# Nanobody against Cellulomonas trehalose 6-phosphate phosphatase

Target sequence: MTEALPDVLGALAADPARRPLLVALDFDGTLAPLQDDPSASRILPAGVEVLARLAQTSGVALALVSGRAMHDLHVLAQVPEGTFLIGSHGAERARVTTFGLDRDVVQLTDEQADRLASLGAEAARIARGRDGVWVETKPTAVVVHTRLAEAVDAEPAEQEAIALGERLGSGVLHGKDVVEISVLRASKGEALTALRDELGAPVVLYAGDDVTDEHAFDALRADDVTVKVGAGTTAARFRVDDPDELVATLAALAEAL

Starting nanobody, numbered sequentially along the chain: EVQLVESGGGLVQAGESLRLSCAASGSISNFYELGWYRQPPGKQREGVAAIMGSGRIMYAESVKGRFAISKANAKNTVYLQMNSLRPEDTAVYYCKVSLLNSGYWGQGTQVTVSS

Predicted complex (target, then binder):
């Protein structure tokens, strides 16, 4: 018998021995519909209401886990006080407070800082002359974006960025229309595991929509609640069709808690 | 559950100092935020100062340089040293302790600063 997601969440809500519950969610494509303009991404209005309710619920810890740099994640998501933010695919962590972000300190070694500078310079060369290809600099990574470029420019830029990352990076992520090259080893799964251990959370609920979320699903425990948003092959235990369905599911959880 | 009791409030003249204390009924060694908030007459509650779980201390711009937050783990107590007080610092001051995603508030202590 296959358990349905609402039944599993109902059972979690009814069992006070399974606290704290870590509710961890990706942002883009999970809480926020995908956008052509990344700066236009926003959590669905119903999602904002659900997160506010979860953030005020005793025994629930709320986290966002994203590839976005911390500043962008914080500004765009506008999540409640007490929410943990994990940005840059796990390399950055903060907690939202009344006074702003309480950020973990990220320090690069001299070698890592030199590599980041070299990556930035070489990525700029990859983007030169290729309309729609642009470079984002993060504290620990360089990102080559190709969404706005035509295939004739996008495909070579992506291949050159992957090759650059294999030569100089510590991690290369090739997503849809994007190549991110990090000088740190970090993953969403490692960041989630660290947070759950700190909180003593017996169960993690994690939802996500892309390849970096699949790595997180693999890193979590068999009895955690893993949810794929959207189509495609997944290691997650459960699936919802889109962000609207995810938010409706979380709303039911919040009411049952 | 943690109970919080503020003390040290009172009536003072502008330019004087006060020291607020917040005694917690349980350990405050493992925290996400230890903070002081205030509610001025007719206004919403606002943050004043906090010690974060990271060890970082944050202040509202209006009190920076004049107020100092500290703690004594052995006494489970959070302090707010308020120097160079101004009439606009008049408010009920509340202690807040955030532990594992649970927030606890004290009942507040009145601070009144006369011209």
């Amino acid at each position: 018998m296959t358990e349905a997601l609402p039944d599993v969440l109902g059972a979690l809500a009814a069992d006070p021995a399974r606290r704290p519950l870590l509710v961890a969610l990706d942002f883009d494509g999970t809480l926020a519909p995908l956008q052509d303009d990344p700066s236009a991404s926003r959590i669905l209005p119903a999602g904002v209401e659900v997160l506010a309710r979860l953030a005020q619920t005793s025994g629930v810890a709320l986290a966002l886990v994203s590839g976005r740099a911390m500043h962008d994640l914080h500004v765009l998501a506008q999540v409640p006080e007490g929410t943990f933010l994990i940005g840059s695919h796990g390399a950055e962590r903060a907690r939202v407070t009344t006074f702003g972000l309480d950020r973990d300190v990220v320090q690069l070694t001299d070698e890592q800082a030199d590599r980041l500078a070299s990556l930035g310079a070489e990525a700029a060369r990859i983007a030169r002359g290729r309309d729609g290809v642009w470079v984002e600099t993060k504290p620990t990574a360089v990102v080559v974006h190709t969404r706005l470029a035509e295939a004739v420019d996008a495909e070579p830029a992506e291949q050159e960025a992957i090759a650059l990352g294999e030569r100089l990076g510590s991690g290369v992520l090739h997503g849809k229309d994007v190549v991110e090259i990090s000088v740190l080893r970090a993953s969403k799964g490692e960041a989630l595991t660290a947070l759950r251990d700190e909180l003593g959370a017996p169960v993690v609920l994690y939802a996500g929509d892309d390849v970096t979320d699949e790595h997180a699903f693999d890193a979590l425990r068999a009895d955690d609640v893993t949810v794929k948003v959207g189509a495609g092959t997944t290691a997650a235990r459960f699936r919802v069709d889109d962000p609207d369905e995810l938010v409706a599911t979380l709303a039911a959880l919040a009411e049952a808690l | 559950e943690v109970q919080l009791v503020e003390s040290g409030g009172g009536l003072v003249q502008a330019g004087e100092s006060l020291r607020l204390s917040c005694a917690a009924s349980g350990s405050i060694s493992n925290f996400y935020e230890l903070g002081w908030y205030r509610q001025p007459p007719g206004k919403q509650r606002e943050g004043v100062a906090a010690i974060m779980g990271s060890g970082r201390i944050m202040y509202a711009e209006s009190v920076k340089g004049r107020f100092a937050i500290s703690k004594a783990n052995a006494k489970n107590t959070v302090y707010l040293q308020m120097n160079s007080l101004r009439p606009e610092d008049t408010a009920v001051y509340y202690c807040k302790v955030s532990l594992l995603n649970s927030g606890y508030w004290g009942q507040g202590t009145q601070v009144t600063v006369s011209s």

All structures and binding outcomes here come from computed models of the complex, not from measurements.

## Contacts from CDR2 and CDR3

The first variant is Gly53→Thr + Met58→Leu + Ser102→Leu. Binder Met58 rests on target Phe99, while Gly53 and Ser102 only graze target Asp102 and Ser58. Affinity probably sinks below that of the parent, the best design so far. No reliable pose emerges and no single change can be blamed, so the starting design stays.

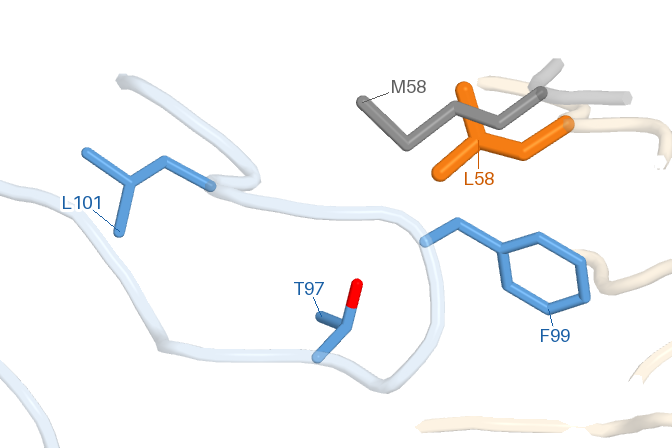
Met58→Leu near target Thr97, Phe99 and Leu101, with the old side chain gray, the new one orange and target residues blue. These views use one predicted model apiece and draw its polar contacts as dashes; the text counts only contacts that most of the models share.

In Ser29→Pro + Ser102→Thr, the first serine has no stable contact and the second brushes target Ser58. Grafting the pair onto the parent greatly improves its predicted grip, and this becomes the new parent. Both positions touch the target as little as before, and binder Asn101 stops packing on target Val60, so the contacts do not explain the gain.

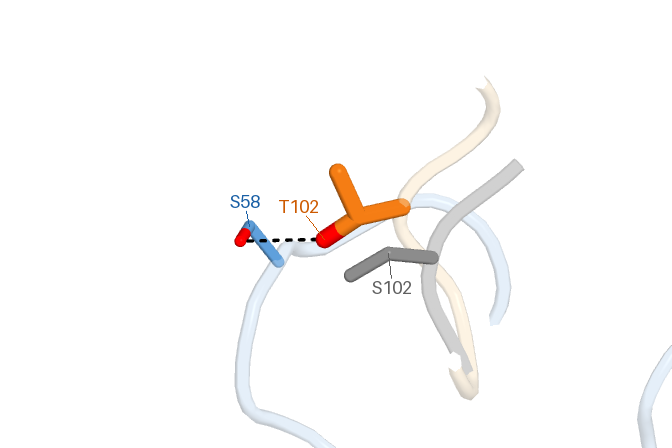
Ser102→Thr beside target Ser58.

Ala50→Val alters a CDR2 residue lying against target Phe99. Swap it in and the binder is expected to end up much weaker. The model finds no dependable pose, perhaps because valine branches right next to the backbone, where room may be short.

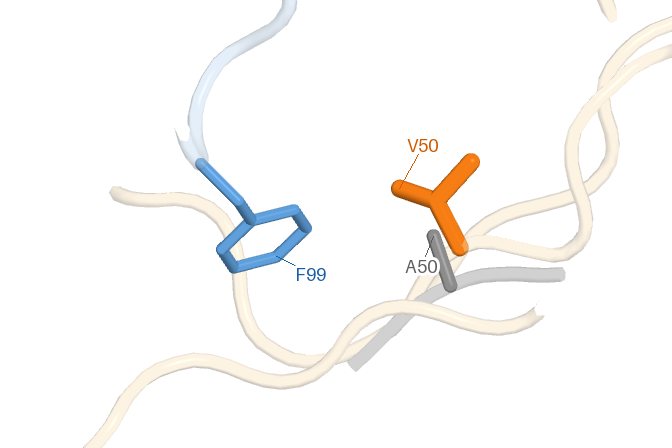
Ala50→Val beside target Phe99.

Pro29→Glu + Leu99→Phe + Asn101→Gln replaces two residues without lasting contacts, plus an asparagine that hydrogen-bonds to the backbone of target Ala55 and Val60. The variant is modelled as an improved binder and takes over as parent. Glu29 and the binder's Phe99 stay off the target. Gln101 packs against target Ala55, Leu62 and Gly82, and hydrogen-bonds to Thr83 and the backbone of Leu62 and Glu81. Its longer reach is a plausible cause, though this variant alone cannot separate the changes.

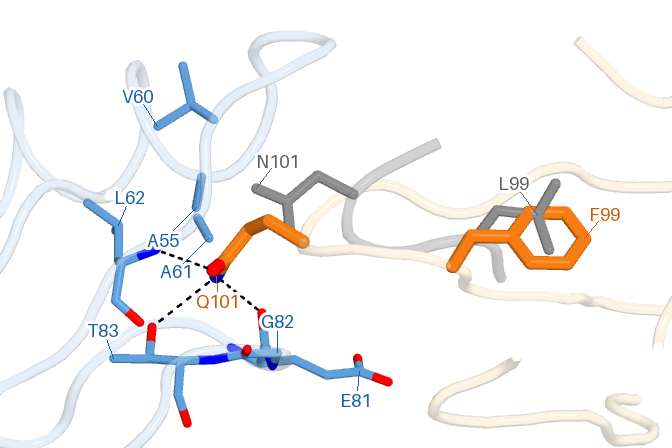
Asn101→Gln and Leu99→Phe, with target Ala55, Val60, Leu62, Glu81, Gly82 and Thr83.

## CDR2 against target Phe99 and Asp102

Ser54→Phe replaces a hydrogen-bond partner of target Asp102. Affinity probably falls far below the parent's. The ring lies on target Asp102, Arg103 and Asp104, but binder Arg56 loses its bonds to the first two. The bulky ring likely displaces those polar contacts.

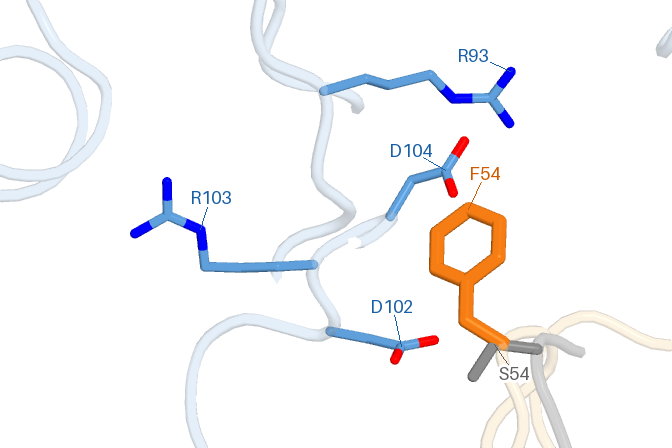
Ser54→Phe with target Asp102, Arg103 and Asp104.

Ala50→Met returns to the alanine against target Phe99. The predicted grip is about unchanged, and the parent keeps alanine. Methionine packs on the same ring, while binder Tyr37 loses its hydrogen bond to target Thr98. Since a long, flexible side chain fits, valine's problem is more likely its branching than its size.

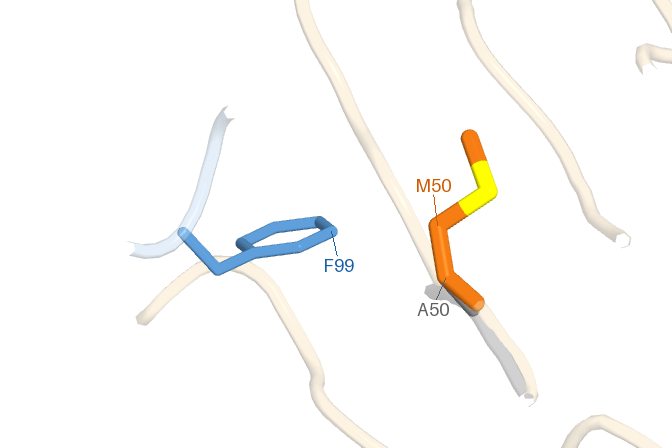
Ala50→Met beside target Phe99.

Arg56→Ile replaces a residue that forms a salt bridge with target Asp102 and a hydrogen bond to the Arg103 backbone. The binder ends up far weaker in the prediction. Isoleucine merely skims Asp102, and binder Leu100 slips off target Val60 and Ala61. This site appears to need arginine's charge and reach.

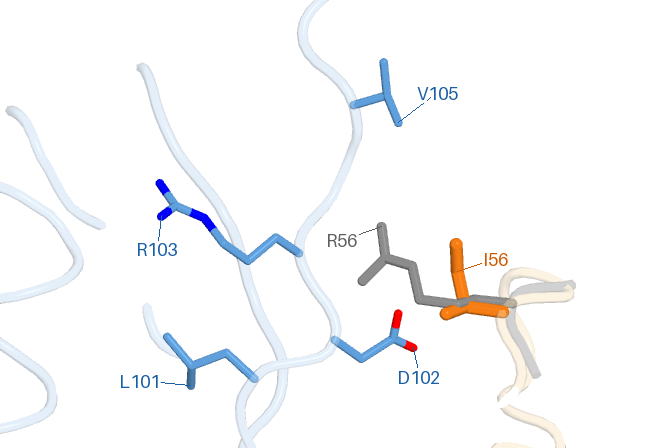
Arg56→Ile with target Leu101, Asp102, Arg103 and Val105.

## Around target Arg95, Glu198 and Leu62

Glu33→Asp shortens a CDR1 residue in light contact with target Arg95, Thr97 and Phe99. The variant is computed to be a severely compromised binder. Aspartate gains a salt bridge with Arg95, but binder Leu100 and Thr102 lose target Gly59 and Gln56. Reaching Arg95 with a shorter side chain may pull CDR3 out of place.

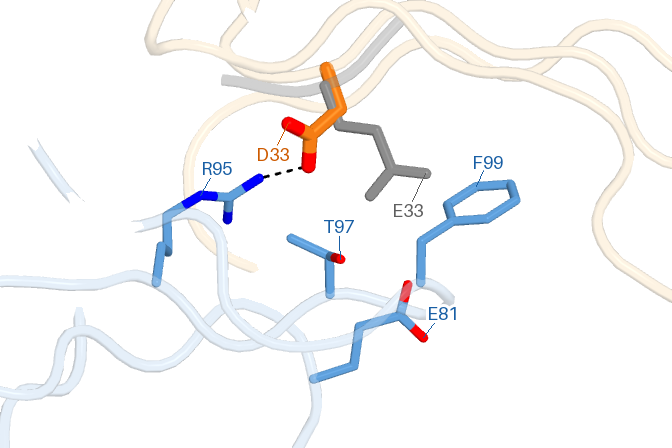
Glu33→Asp with target Glu81, Arg95, Thr97 and Phe99.

Glu33→Asp + Gly53→Asn + Ser98→Gly repeats that change and replaces binder residues that graze target Asp102 and Arg95, respectively. Affinity probably drops well below the parent's. Asp33 again pairs with target Arg95 and Asn53 hydrogen-bonds to target Glu198, while Gly98 has no stable contact and binder Tyr37 leaves target Thr98. Asp33 alone could account for the loss.

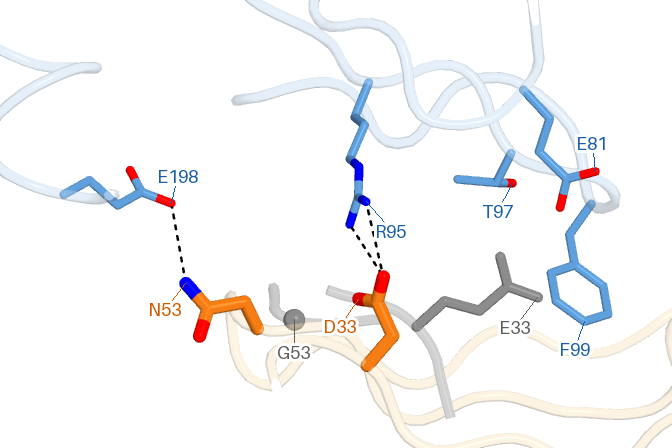
Glu33→Asp and Gly53→Asn, with target Arg95, Thr97, Phe99 and Glu198.

Gln101→Asn reverts the residue engaging target Ala55, Leu62 and Glu81 through Thr83. This greatly loosens the modelled grip. Asparagine bonds only to the backbone of target Val60, and binder Leu100 loses target Gly59 and Val60. The isolated change supports glutamine's part in the earlier gain: its extra methylene seems to carry the amide to its partners.

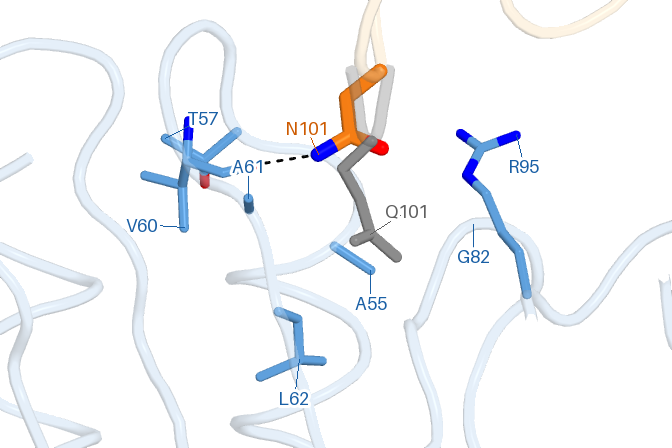
Gln101→Asn with target Ala55, Val60, Leu62 and Gly82.

Gly53→Gln adds a side chain where the binder only brushes target Asp102. Swap it in and the binder is predicted to be much weaker. Glutamine hydrogen-bonds to target Glu198, but binder Gln101 gives up its bonds to target Glu81 and Thr83 while gaining one to Gly82. Every replacement of Gly53 accompanies a loss, suggesting that the loop needs glycine's small size or backbone freedom.

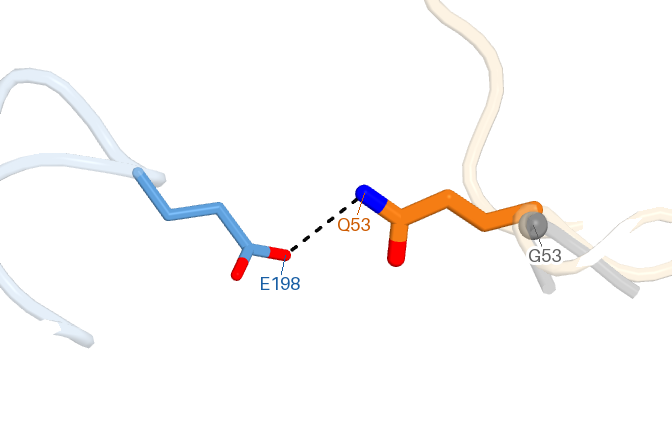
Gly53→Gln beside target Glu198.

Gln101→Tyr puts a ring in place of the amide bonded to target Leu62, Glu81 and Thr83. The variant behaves as a badly compromised binder in the model. It has no trustworthy pose; tyrosine is presumably too bulky for the site and cannot reproduce the amide's bonds.

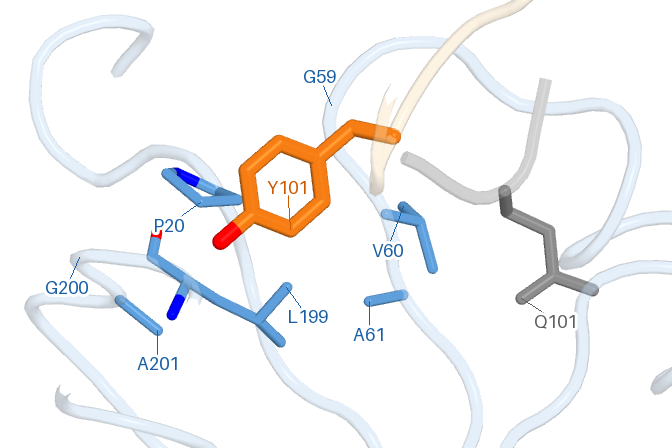
Gln101→Tyr laid onto the parent's pose, with target Pro20, Gly59, Val60, Ala61 and Leu199.

Glu33→Ser trims the acid lying loosely against target Arg95, Thr97 and Phe99. Affinity probably sinks far below the parent's, and no convincing pose is found. Together with the aspartate result, this suggests that glutamate's length matters, and perhaps its charge too.

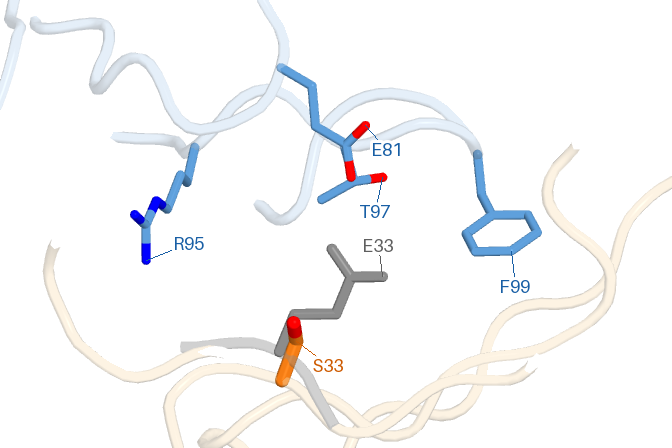
Glu33→Ser with target Glu81, Arg95, Thr97 and Phe99.

Tyr32→Leu replaces a ring that packs on target Phe84, Arg95, Glu198 and Leu199 and hydrogen-bonds to Glu198. The change improves the predicted grip and is carried forward. Leucine keeps all the packing except that on Glu198, and binder Gln101 gains a backbone-to-backbone hydrogen bond with target Val60. Binder Tyr37 and Ser54 lose their hydrogen bonds, so those seem dispensable. A smaller nonpolar side chain may sit better on this largely hydrophobic patch.

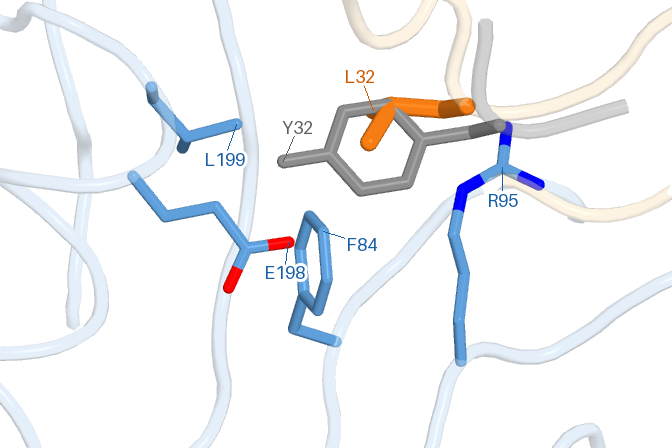
Tyr32→Leu with target Phe84, Arg95, Glu198 and Leu199.

## CDR3 along target Gln56 to Ala61

In Ser54→Asn + Gln101→Phe + Thr102→Glu, the old serine grazes target Asp102, the glutamine holds its hydrogen-bond network, and the threonine rests on target Gln56 and Thr57. The binder is expected to end up far weaker. Asn54 bonds to Asp102, Phe101 lies on target Pro20 and Gly59 through Ala61, and Glu102 loses contact. Binder Leu32 leaves target Phe84 and Leu199, and Glu33 loses the salt bridge it makes with target Arg95 in the parent. Losing glutamine is the likeliest cause, though it is not isolated here.

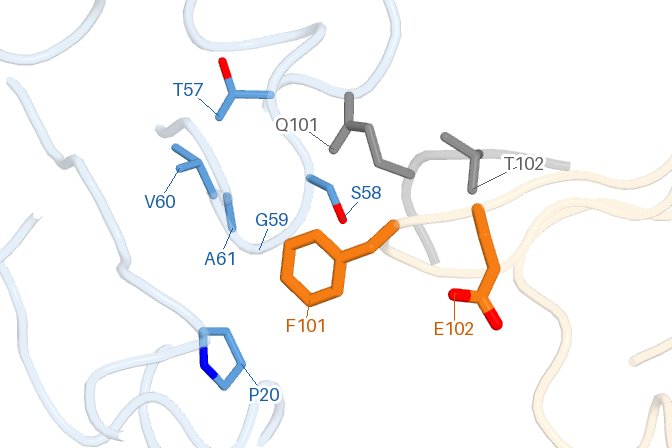
Gln101→Phe and Thr102→Glu, with the parent laid onto the new pose, near target Pro20 and Thr57 through Ala61.

Ser98→Asn + Thr102→Arg alters a serine that skims target Arg95 and the threonine on target Gln56 and Thr57. The variant is modelled as a heavily compromised binder. Asn98 has no lasting contact, Arg102 only brushes target Ser58, and binder Leu32 again leaves target Phe84 and Leu199. Either larger side chain could be shifting the binder.

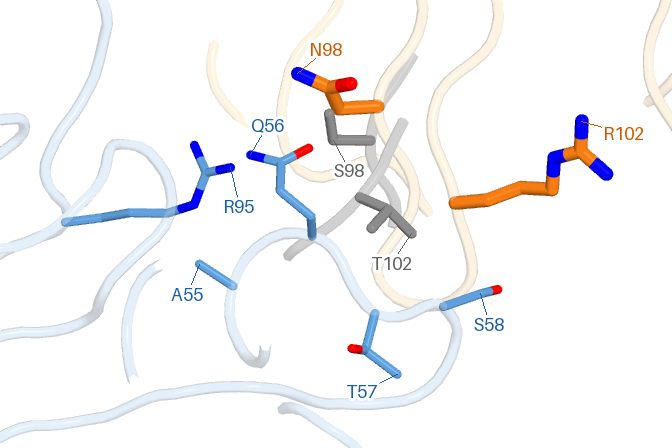
Thr102→Arg and Ser98→Asn, with target Gln56, Thr57, Ser58 and Arg95.

Tyr59→Arg + Leu100→Gly + Thr102→Tyr changes a tyrosine grazing target Phe99, a leucine packed on target Pro20 and Gly59, and the same threonine. Affinity probably slips below the parent's. Arg59 remains peripheral and Tyr102 covers target Gln56 through Ser58, but Gly100 makes little contact and binder Gln101 loses its bond to target Thr83. Lost leucine packing may contribute, though the changes cannot be separated.

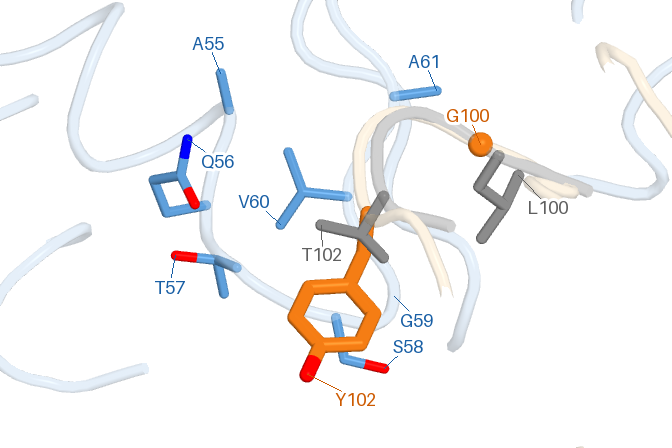
Thr102→Tyr and Leu100→Gly, with target Ala55 through Ala61.

## What the predictions favor

The best design is the Tyr32→Leu variant, which also carries Ser29→Glu + Leu99→Phe + Asn101→Gln + Ser102→Thr. Its interface is modelled with confidence, and it is predicted to bind far better than the starting design.

Final sequence: EVQLVESGGGLVQAGESLRLSCAASGSIENFLELGWYRQPPGKQREGVAAIMGSGRIMYAESVKGRFAISKANAKNTVYLQMNSLRPEDTAVYYCKVSFLQTGYWGQGTQVTVSS

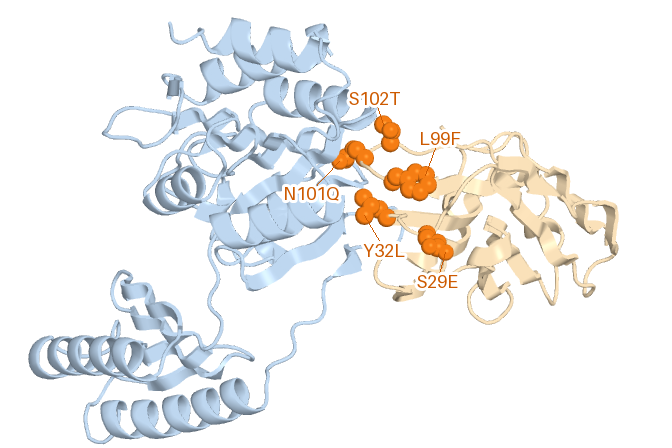
The final complex, with the target pale blue, the binder pale orange and side chains that differ from the start as orange spheres.

The predictions favor glutamine at binder position 101, long enough to bond with target Leu62, Glu81 and Thr83 and slimmer than a ring. CDR2 needs Arg56 to pair with target Asp102. In CDR1, leucine at 32 suits target Phe84 and Leu199, and a full-length glutamate at 33 suits target Arg95.

Around these anchors, binder Ala50 and Met58 pack on target Phe99, Met52 on target Thr97 and Asp102, and Tyr37 on target Thr98. Binder Leu100 covers target Pro20 and Gly59, and Thr102 covers target Gln56 and Thr57, although neither position is tested alone.

The models disfavor valine at binder position 50, a side chain at 53, a bulky ring at 54, and shorter residues at 33 or 101. A new hydrogen bond or salt bridge does not ensure a predicted gain, especially when it comes at the cost of contacts elsewhere.